User: What chemical problem does this site on a bacterial SDR family NAD(P)-dependent oxidoreductase pose?

Model: A binder must cover greasy helix and strand surfaces, satisfy exposed backbone hydrogen-bonding groups, and accommodate the charges around them. Every structure and binding outcome here is a computational prediction, not a measurement.

User: The target sequence is: MNTSSTMNKPLAGKKALVTGGARGIGAAIVKRLAEDGASVAFTYVSAQSKAEELVQEVKSAGGHALAIRADSADAGAVKGAVEEAIQAFGGIDILVNNAGIAGLKPYDQYTLEEFRSNGGG

The starting binder, a 67-residue minibinder, is: QKYRDFVVRLPGGQPIALAALEDVEDATVYQYYDPDTDILYVDFRYRDEDGEPRVVNVEINLKRLLQ

In silico complex, binder last:
């Protein structure tokens, strides 16, 4: 059964932030969330042309994306990007932290707490 | 070419597809739900085209999302 049309925009009205969203899997995530109706902010460090291309690509497909320059390794910059996205969208429902290798360990509780503290604002 | 949808499974709800990726291998998903905060944590792990391990951490506020 092909059920791809059960909802027009399943994330309509929802707001997302994607760190490291100008290339690779981050850009694919930005496009998919926007395709599903979310307003999507994403960060990039140095690839301004790719970030601008992505915003236009999303806009051309009928979506909404916002590019924010921020070094994802800098907690202050990440906090600023969250605040900018909240200011633009009125909130954040989905946070995607794509900006780096999380290390060799399984995801654990102390990592969740550190991430939550930095992203929770 | 190989495609992988990174899909988040919501409690009792429709899945959220995050991405379609080409040429990824060894994709694994971890989920952890915190009932005190109503936040769903999702950890997508895969190897990129150079064989390097990568992870994407997703944090979803279910109270806001399912509203």
């Amino acid at each position: 059964m092909n059920t791809s049309s059960t909802m027009n925009k399943p994330l309509a009205g929802k707001k997302a932030l994607v760190t490291g969203g100008a290339r690779g899997i981050g850009a694919a995530i930005v496009k998919r969330l926007a395709e599903d109706g979310a307003s999507v902010a994403f960060t990039y460090v140095s690839a301004q042309s790719k970030a601008e291309e992505l915003v236009q690509e999303v806009k051309s497909a009928g979506g909404h994306a916002l590019a924010i320059r921020a070094d994802s390794a800098d907690a202050g910059a990440v906090k600023g990007a969250v605040e900018e996205a909240i200011q633009a969208f009125g909130g954040i429902d989905i946070l995607v932290n794509n900006a780096g290798i999380a290390g060799l360990k399984p995801y654990d509780q102390y990592t969740l707490e550190e991430f939550r503290s930095n992203g929770g604002g | 070419q190989k495609y992988r949808d990174f899909v988040v499974r919501l409690p009792g709800g429709q899945p959220i597809a995050l991405a379609a990726l080409e040429d990824v291998e060894d994709a694994t998903v971890y989920q952890y739900y915190d009932p005190d905060t109503d936040i769903l944590y999702v950890d997508f792990r895969y190897r990129d085209e150079d064989g390097e391990p990568r992870v994407v951490n997703v944090e979803i506020n279910l109270k806001r999302l399912l509203q």

How do they meet?

Model: Binder strand 5 pairs with the target backbone at Asp93, Leu95 and Asn97, while binder strand 2 covers target Leu11 and the helix bearing Ile25, Ile29 and Leu33. Mutations are always in the binder, and the residues they touch are the target's. The incumbent is the best design so far.

User: Take isoleucine 16 to arginine, leucine 18 to alanine and isoleucine 39 to glutamine. Ile16 touches Leu11, Leu18 touches Leu33, and Ile39 has no steady partner. Does this candidate outperform the starting design?

Model: No, it is predicted to underperform badly, with no reliable pose. Adding charge and removing bulk probably spoils strand 2's hydrophobic face.

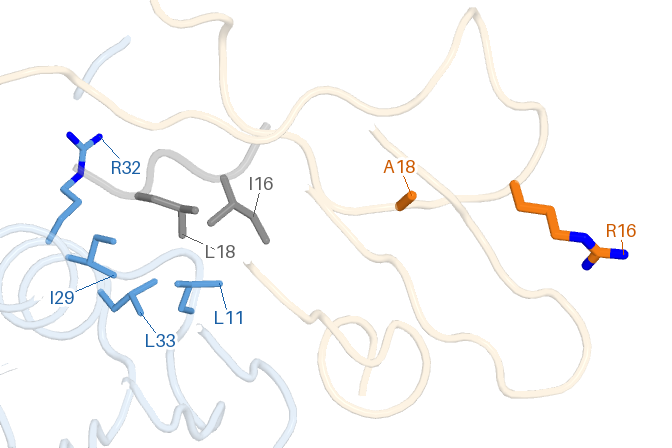
Leucine 18 to alanine and isoleucine 16 to arginine, overlaid on the earlier pose near Leu11 and Leu33, with old side chains gray, new ones orange and target residues blue. Each close-up shows one of several predicted models, with close polar atoms joined by dashes; the text counts only contacts that most of the models share.

User: Do aspartate 34 to glutamine, glutamate 59 to aspartate and leucine 65 to valine improve binding, or are they a liability? Asp34 lacks a steady contact, Glu59 pairs with Leu95, and Leu65 meets Lys14 and Ile94.

Model: Neither; they are predicted to be neutral. Asp59 keeps the backbone pairing and touches Tyr107, while Val65 trades Lys14 for Asp93. Preserving the pairing may make the shorter side chains tolerable.

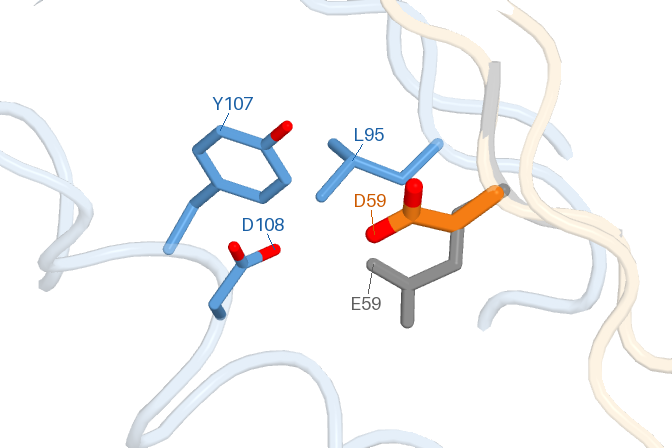
Glutamate 59 to aspartate near Leu95 and Tyr107, with the old binder overlaid on the new pose.

User: Are alanine 19 to arginine, proline 53 to aspartate and glutamate 59 to proline harmful or helpful? Ala19 sits against Ala28 and Ile29, Pro53 grazes Ile101, and Glu59 pairs with Leu95.

Model: Very harmful, apparently: no dependable complex is predicted. Proline lacks the amide hydrogen used in strand pairing, and arginine may crowd the helix.

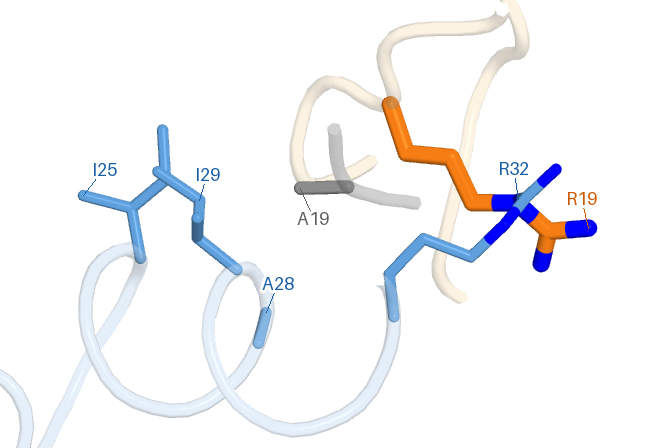
Alanine 19 to arginine, overlaid on the earlier pose near Ala28 and Ile29.

User: Are alanine 17 to methionine, tyrosine 46 to lysine and proline 53 to asparagine an upgrade? Ala17 brushes Arg32 and Asp36, Tyr46 rests on Ile25, and Pro53 grazes Ile101.

Model: No, they are a large predicted downgrade, leaving the pose uncertain. Swapping an aromatic ring for a charge beside Ile25 is one plausible cause.

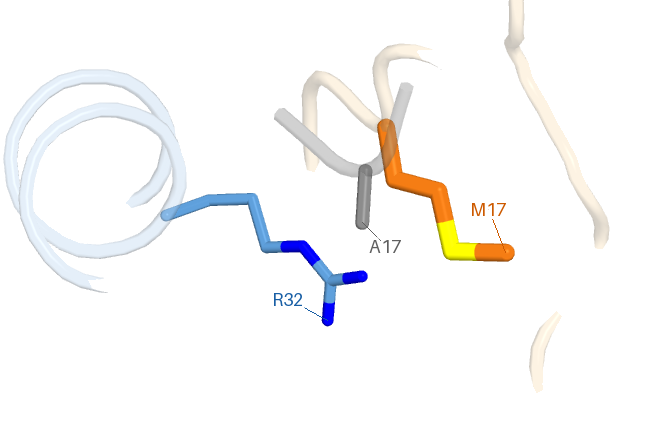
Alanine 17 to methionine beside Arg32.

User: Consider phenylalanine 6 to tyrosine, asparagine 61 to serine and arginine 64 to tryptophan. Phe6 has no steady partner, Asn61 pairs with Asp93, and Arg64 bonds to Lys14 and forms a salt bridge with Asp93. Does this outperform the incumbent?

Model: No, it is predicted to underperform. Ser61 keeps the pairing, but Trp64 merely leans on Lys14 and Asp93, the binder shifts, and its Leu65 loses hold. The salt bridge may have anchored this loop.

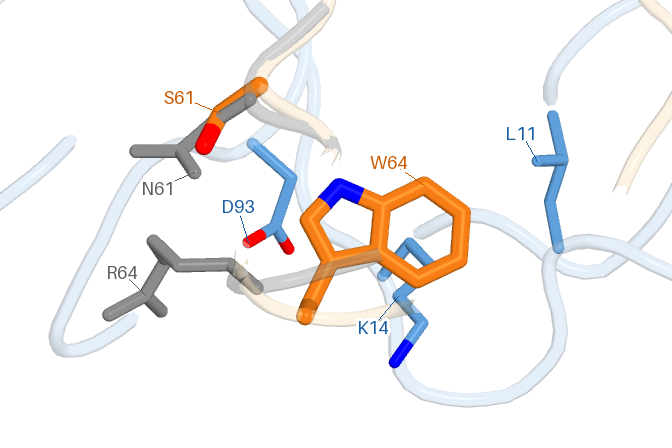
Arginine 64 to tryptophan and asparagine 61 to serine near Lys14 and Asp93, with the old binder overlaid on the new pose.

User: Do alanine 17 to lysine, isoleucine 39 to threonine and glutamate 59 to proline help binding? Ala17 skims Arg32 and Asp36, Ile39 holds nothing steadily, and Glu59 pairs with Leu95.

Model: They are a severe predicted liability, with no credible pose. Proline again probably disrupts the pairing, though lysine near Arg32 could contribute.

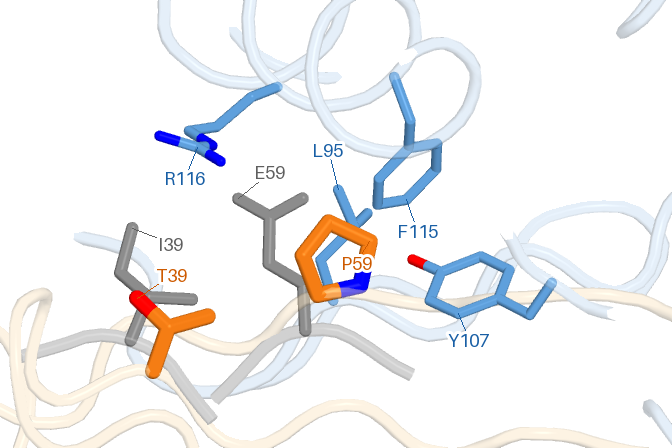
Glutamate 59 to proline and isoleucine 39 to threonine, overlaid on the earlier pose near Leu95 and Phe115.

User: Are leucine 21 to tyrosine, tyrosine 30 to glutamate and valine 56 to isoleucine harmful or helpful? Leu21 touches Ile25, Tyr30 has no regular partner, and Val56 touches Asn98.

Model: Helpful, by prediction, and all three enter the new incumbent. Tyr21 spans Gly24 and Ile25, Ile56 adds Ile25, and Glu30 stays uninvolved. Fuller coverage of the helix plausibly explains the gain.

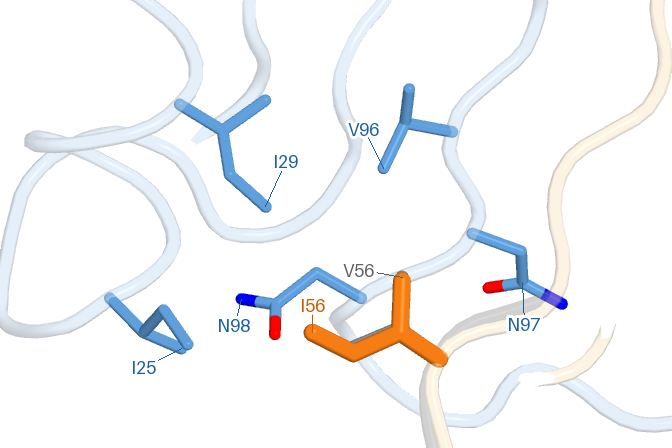
Valine 56 to isoleucine near Ile25 and Asn98, with the old binder overlaid on the new pose.

User: Are aspartate 5 to glutamate, tyrosine 21 to lysine and glutamate 59 to glutamine an upgrade? Asp5 grazes Arg32, Tyr21 covers Gly24 and Ile25, and Glu59 pairs with Leu95.

Model: No, they are a predicted sideways move. In a shifted pose, Glu5 forms a salt bridge with Arg32, and Gln59 bonds to the backbone of Tyr110 and Leu112. Lys21 leaves the helix, perhaps cancelling those gains.

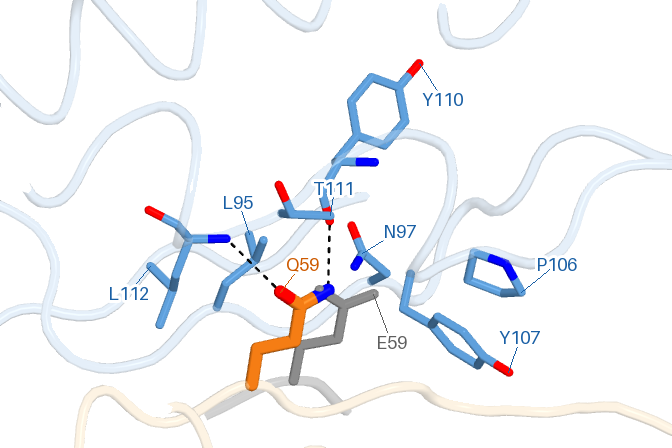
Glutamate 59 to glutamine near Leu95, Tyr110 and Leu112.

User: Take alanine 20 to glutamate, glutamate 59 to glutamine and leucine 65 to phenylalanine. Ala20 lacks a steady partner, Glu59 pairs with Leu95, and Leu65 meets Lys14 and Ile94. Does this outperform the incumbent?

Model: Yes, it is predicted to, and all three carry forward. Gln59 again bonds to Tyr110 and Leu112, Phe65 adds Leu11, and Glu20 stays free. The pose shifts, bringing binder Thr37 to Arg116 and binder Ile39 to Leu112 and Glu113. Glutamine can donate hydrogen bonds where glutamate cannot, which may help, though no mutation is isolated.

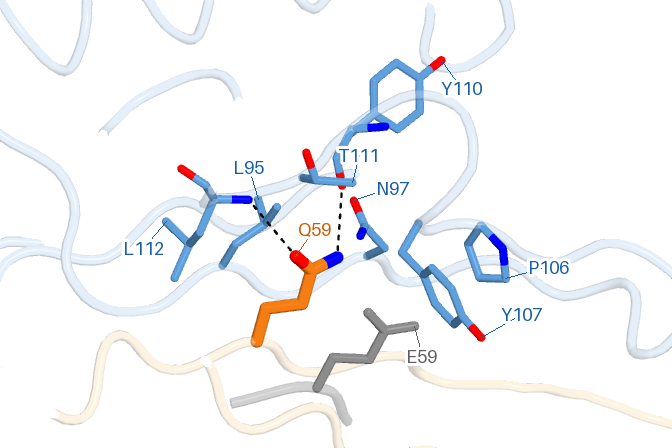
Glutamate 59 to glutamine beside Leu95, Tyr110, Thr111 and Leu112.

User: Do tyrosine 21 to phenylalanine, tyrosine 46 to asparagine and valine 55 to alanine improve binding? Tyr21 rests on Ile25, Tyr46 now only brushes it, and Val55 grazes Asn97.

Model: They are a major predicted liability. Phe21 keeps Ile25, but Asn46 loses it, and the binder shifts, releasing Leu112, Glu113 and Arg116 from its Thr37 and Ile39. The smaller residues may weaken the binder's own sheet.

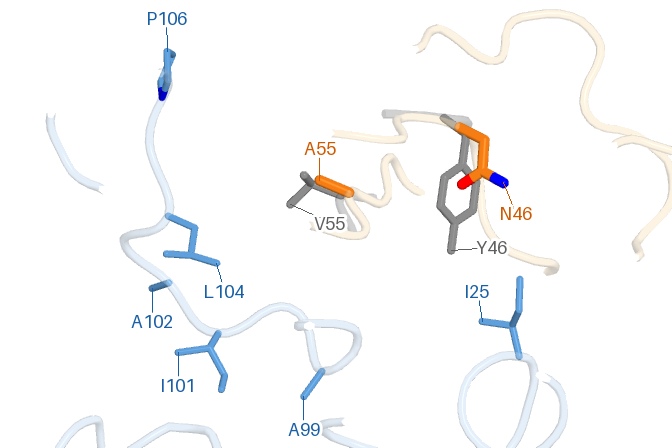
Valine 55 to alanine and tyrosine 46 to asparagine near Ile25 and Ile101.

User: Are isoleucine 16 to valine, tyrosine 21 to phenylalanine and arginine 54 to lysine harmful or helpful? Ile16 touches Leu11, Tyr21 touches Ile25, and Arg54 skims Gly100.

Model: Harmful, the prediction suggests. Val16 and Phe21 keep their partners and Lys54 has none, but the pose moves and binder Thr37 and Ile39 again lose contacts. Why such mild changes do this is unclear.

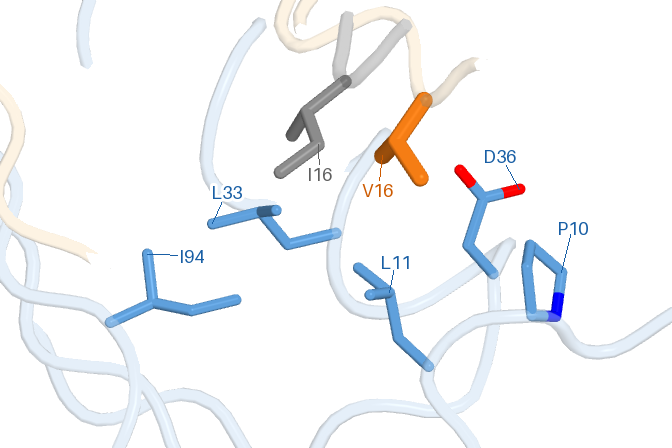
Isoleucine 16 to valine near Leu11 and Leu33.

User: Are leucine 18 to isoleucine, alanine 19 to glutamate and tyrosine 41 to phenylalanine an upgrade? Leu18 now touches Ile29, Ala19 touches Ile25, and Tyr41 grazes Glu113.

Model: No, they are a predicted downgrade. Ile18 retains Ile29 and Phe41 finds Tyr107, but Glu19 loses Ile25. Like arginine earlier, glutamate may be too large or polar there.

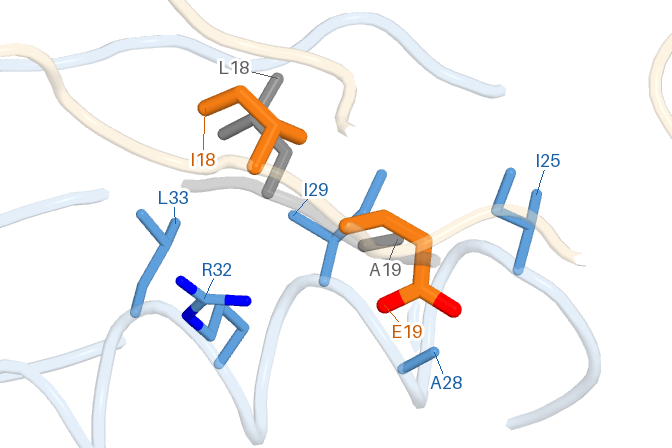
Leucine 18 to isoleucine and alanine 19 to glutamate near Ile25 and Ile29.

User: Consider leucine 18 to methionine, arginine 54 to histidine and isoleucine 56 to methionine. Leu18 touches Ile29, Arg54 skims Gly100, and Ile56 meets Ile25 and Ile29. Does this outperform the incumbent?

Model: No, predicted performance is on par. Met18 adds Leu33, Met56 trades Ile25 for Val96 and Asn98, and contacts with Glu113 and Arg116 fade. Flexible hydrophobic chains seem acceptable here.

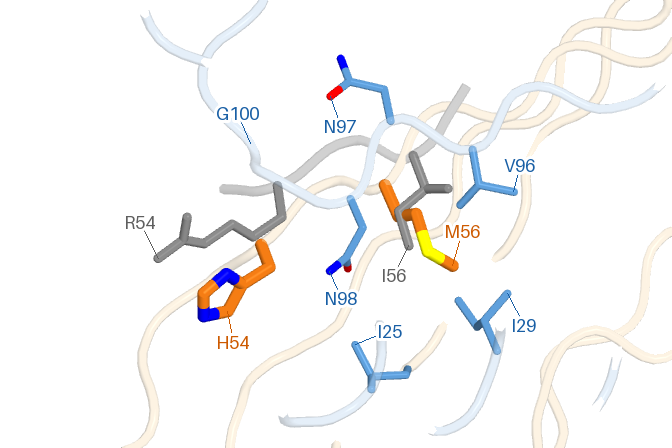
Isoleucine 56 to methionine and arginine 54 to histidine near Ile29, Val96 and Gly100.

User: Do isoleucine 16 to valine, tyrosine 46 to tryptophan and glutamine 59 to arginine improve binding? Ile16 touches Leu11, Tyr46 brushes Ile25, and Gln59 bonds to Leu95, Tyr110 and Leu112.

Model: They are a predicted liability. Trp46 settles on Ile25, and Arg59 exchanges its bonds to Tyr110 and Leu112 for a salt bridge with Asp108. Val16 keeps Leu11, but appears in a second losing candidate, so it may fill that space less well.

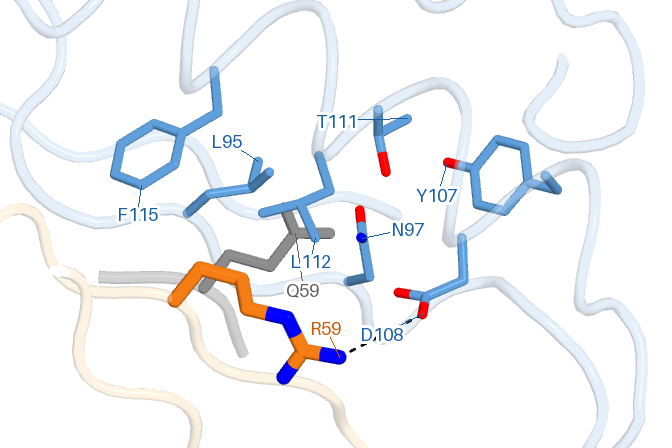
Glutamine 59 to arginine near Leu95, Asp108 and Leu112.

User: Are aspartate 43 to asparagine, arginine 54 to glutamine and phenylalanine 65 to tyrosine harmful or helpful? Asp43 grazes Tyr107, Arg54 skims Gly100, and Phe65 meets Leu11, Lys14 and Ile94.

Model: Neither, by prediction. Tyr65 keeps those partners and adds a backbone bond to Lys14, so either ring seems to fit. Asn43 and Gln54 make no lasting contact, and binder Thr37 and Ile39 lose contacts as the pose moves.

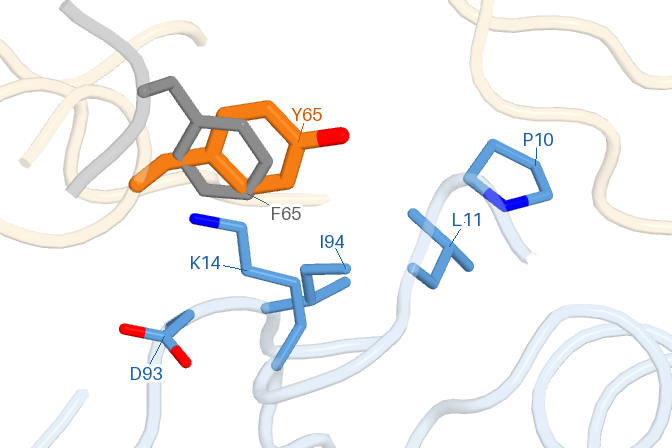
Phenylalanine 65 to tyrosine near Leu11, Lys14 and Ile94.

User: Are glycine 12 to asparagine, alanine 17 to valine and alanine 27 to leucine an upgrade? Ala17 rests on Arg32, and the two loop residues have no steady partners.

Model: Yes, they are a predicted upgrade, and all join the incumbent. Val17 stays on Arg32, the loop residues remain uninvolved, and binder Tyr21 gains Ala28 and a bond to the Ile25 backbone. Valine's preference for strands may help, but the contacts leave the cause open.

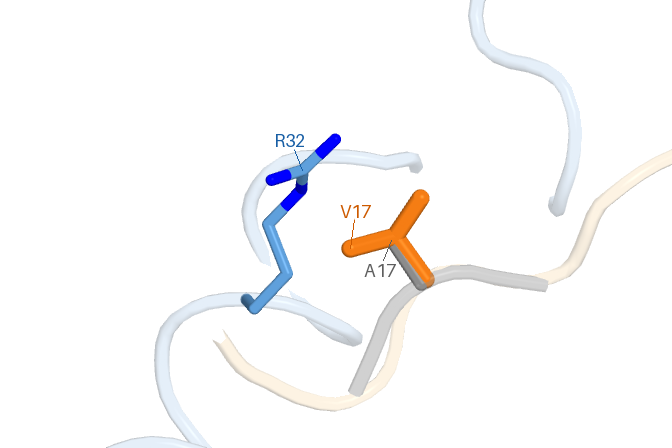
Alanine 17 to valine beside Arg32.

User: Take lysine 2 to proline, leucine 18 to methionine and tyrosine 46 to tryptophan. Lys2 has no steady contact, Leu18 touches Ile29, and Tyr46 brushes Ile25. Does this outperform the incumbent?

Model: No, it is predicted to be on par. Met18 adds Leu33 and Trp46 lies against Ile25, perhaps offsetting lost contacts with Leu112 and Glu113.

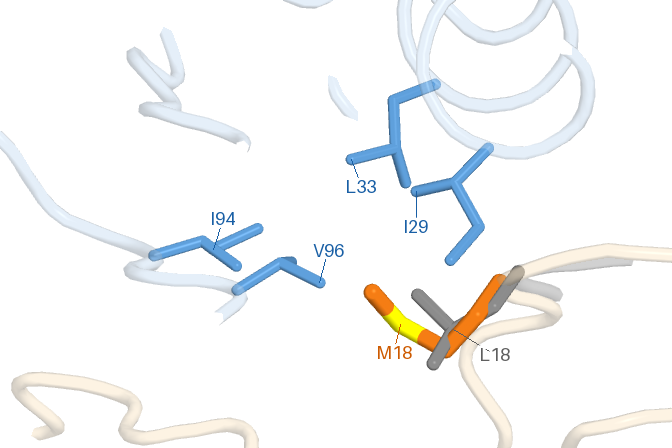
Leucine 18 to methionine near Ile29 and Leu33.

User: Do valine 17 to glutamine, tyrosine 21 to tryptophan and glutamine 59 to phenylalanine improve binding, or are they a liability? Val17 touches Arg32, Tyr21 covers Gly24, Ile25 and Ala28, and Gln59 bonds to Leu95, Tyr110 and Leu112.

Model: Neither; they are predicted to be neutral. Gln17 and Trp21 keep their partners, while Phe59 still pairs with Leu95 and reaches Phe115. Packing may compensate for the hydrogen bonds lost at 21 and 59.

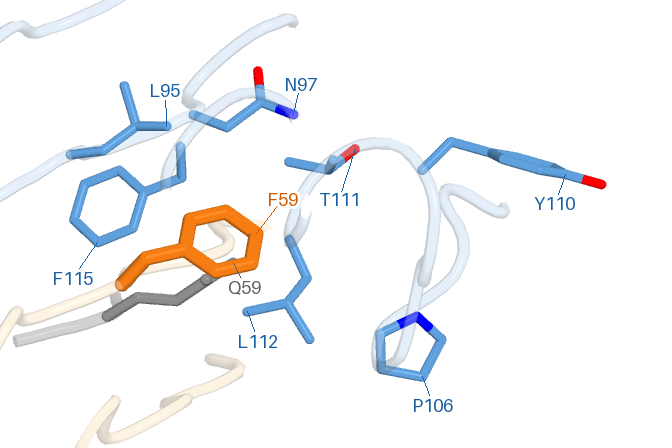
Glutamine 59 to phenylalanine near Leu95, Thr111 and Phe115.

User: Which design is best overall?

Model: The incumbent, carrying Asn12, Val17, Glu20, Tyr21, Leu27, Glu30, Ile56, Gln59 and Phe65, has a confident modelled interface and is predicted to bind far better than the start. Its sequence is: QKYRDFVVRLPNGQPIVLAEYEDVEDLTVEQYYDPDTDILYVDFRYRDEDGEPRVINVQINLKRFLQ

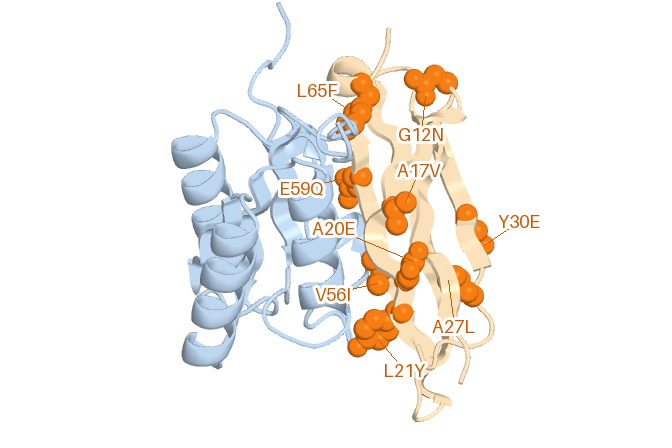
The final complex, with the target pale blue, the binder pale orange and side chains changed from the start as orange spheres.

User: What does this target want from a binder?

Model: The predictions favor unbroken backbone pairing from binder positions 57, 59 and 61 to target Asn97, Leu95 and Asp93. Around it, they favor isoleucine at 16 against Leu11, leucine or methionine at 18 against Ile29, a small residue at 19, and hydrophobic chains at 56, 58 and 60. Tyrosine or tryptophan suits 21 over the helix, as does an aromatic ring at 65 over Leu11 and Ile94. Gln59 reaches the target loop at Tyr110, and Arg64 complements Asp93.

They disfavor proline at 59, charges at 16 or 19, and losing Arg64 or the ring at 46. Because the mutations come in groups, each preference remains an inference.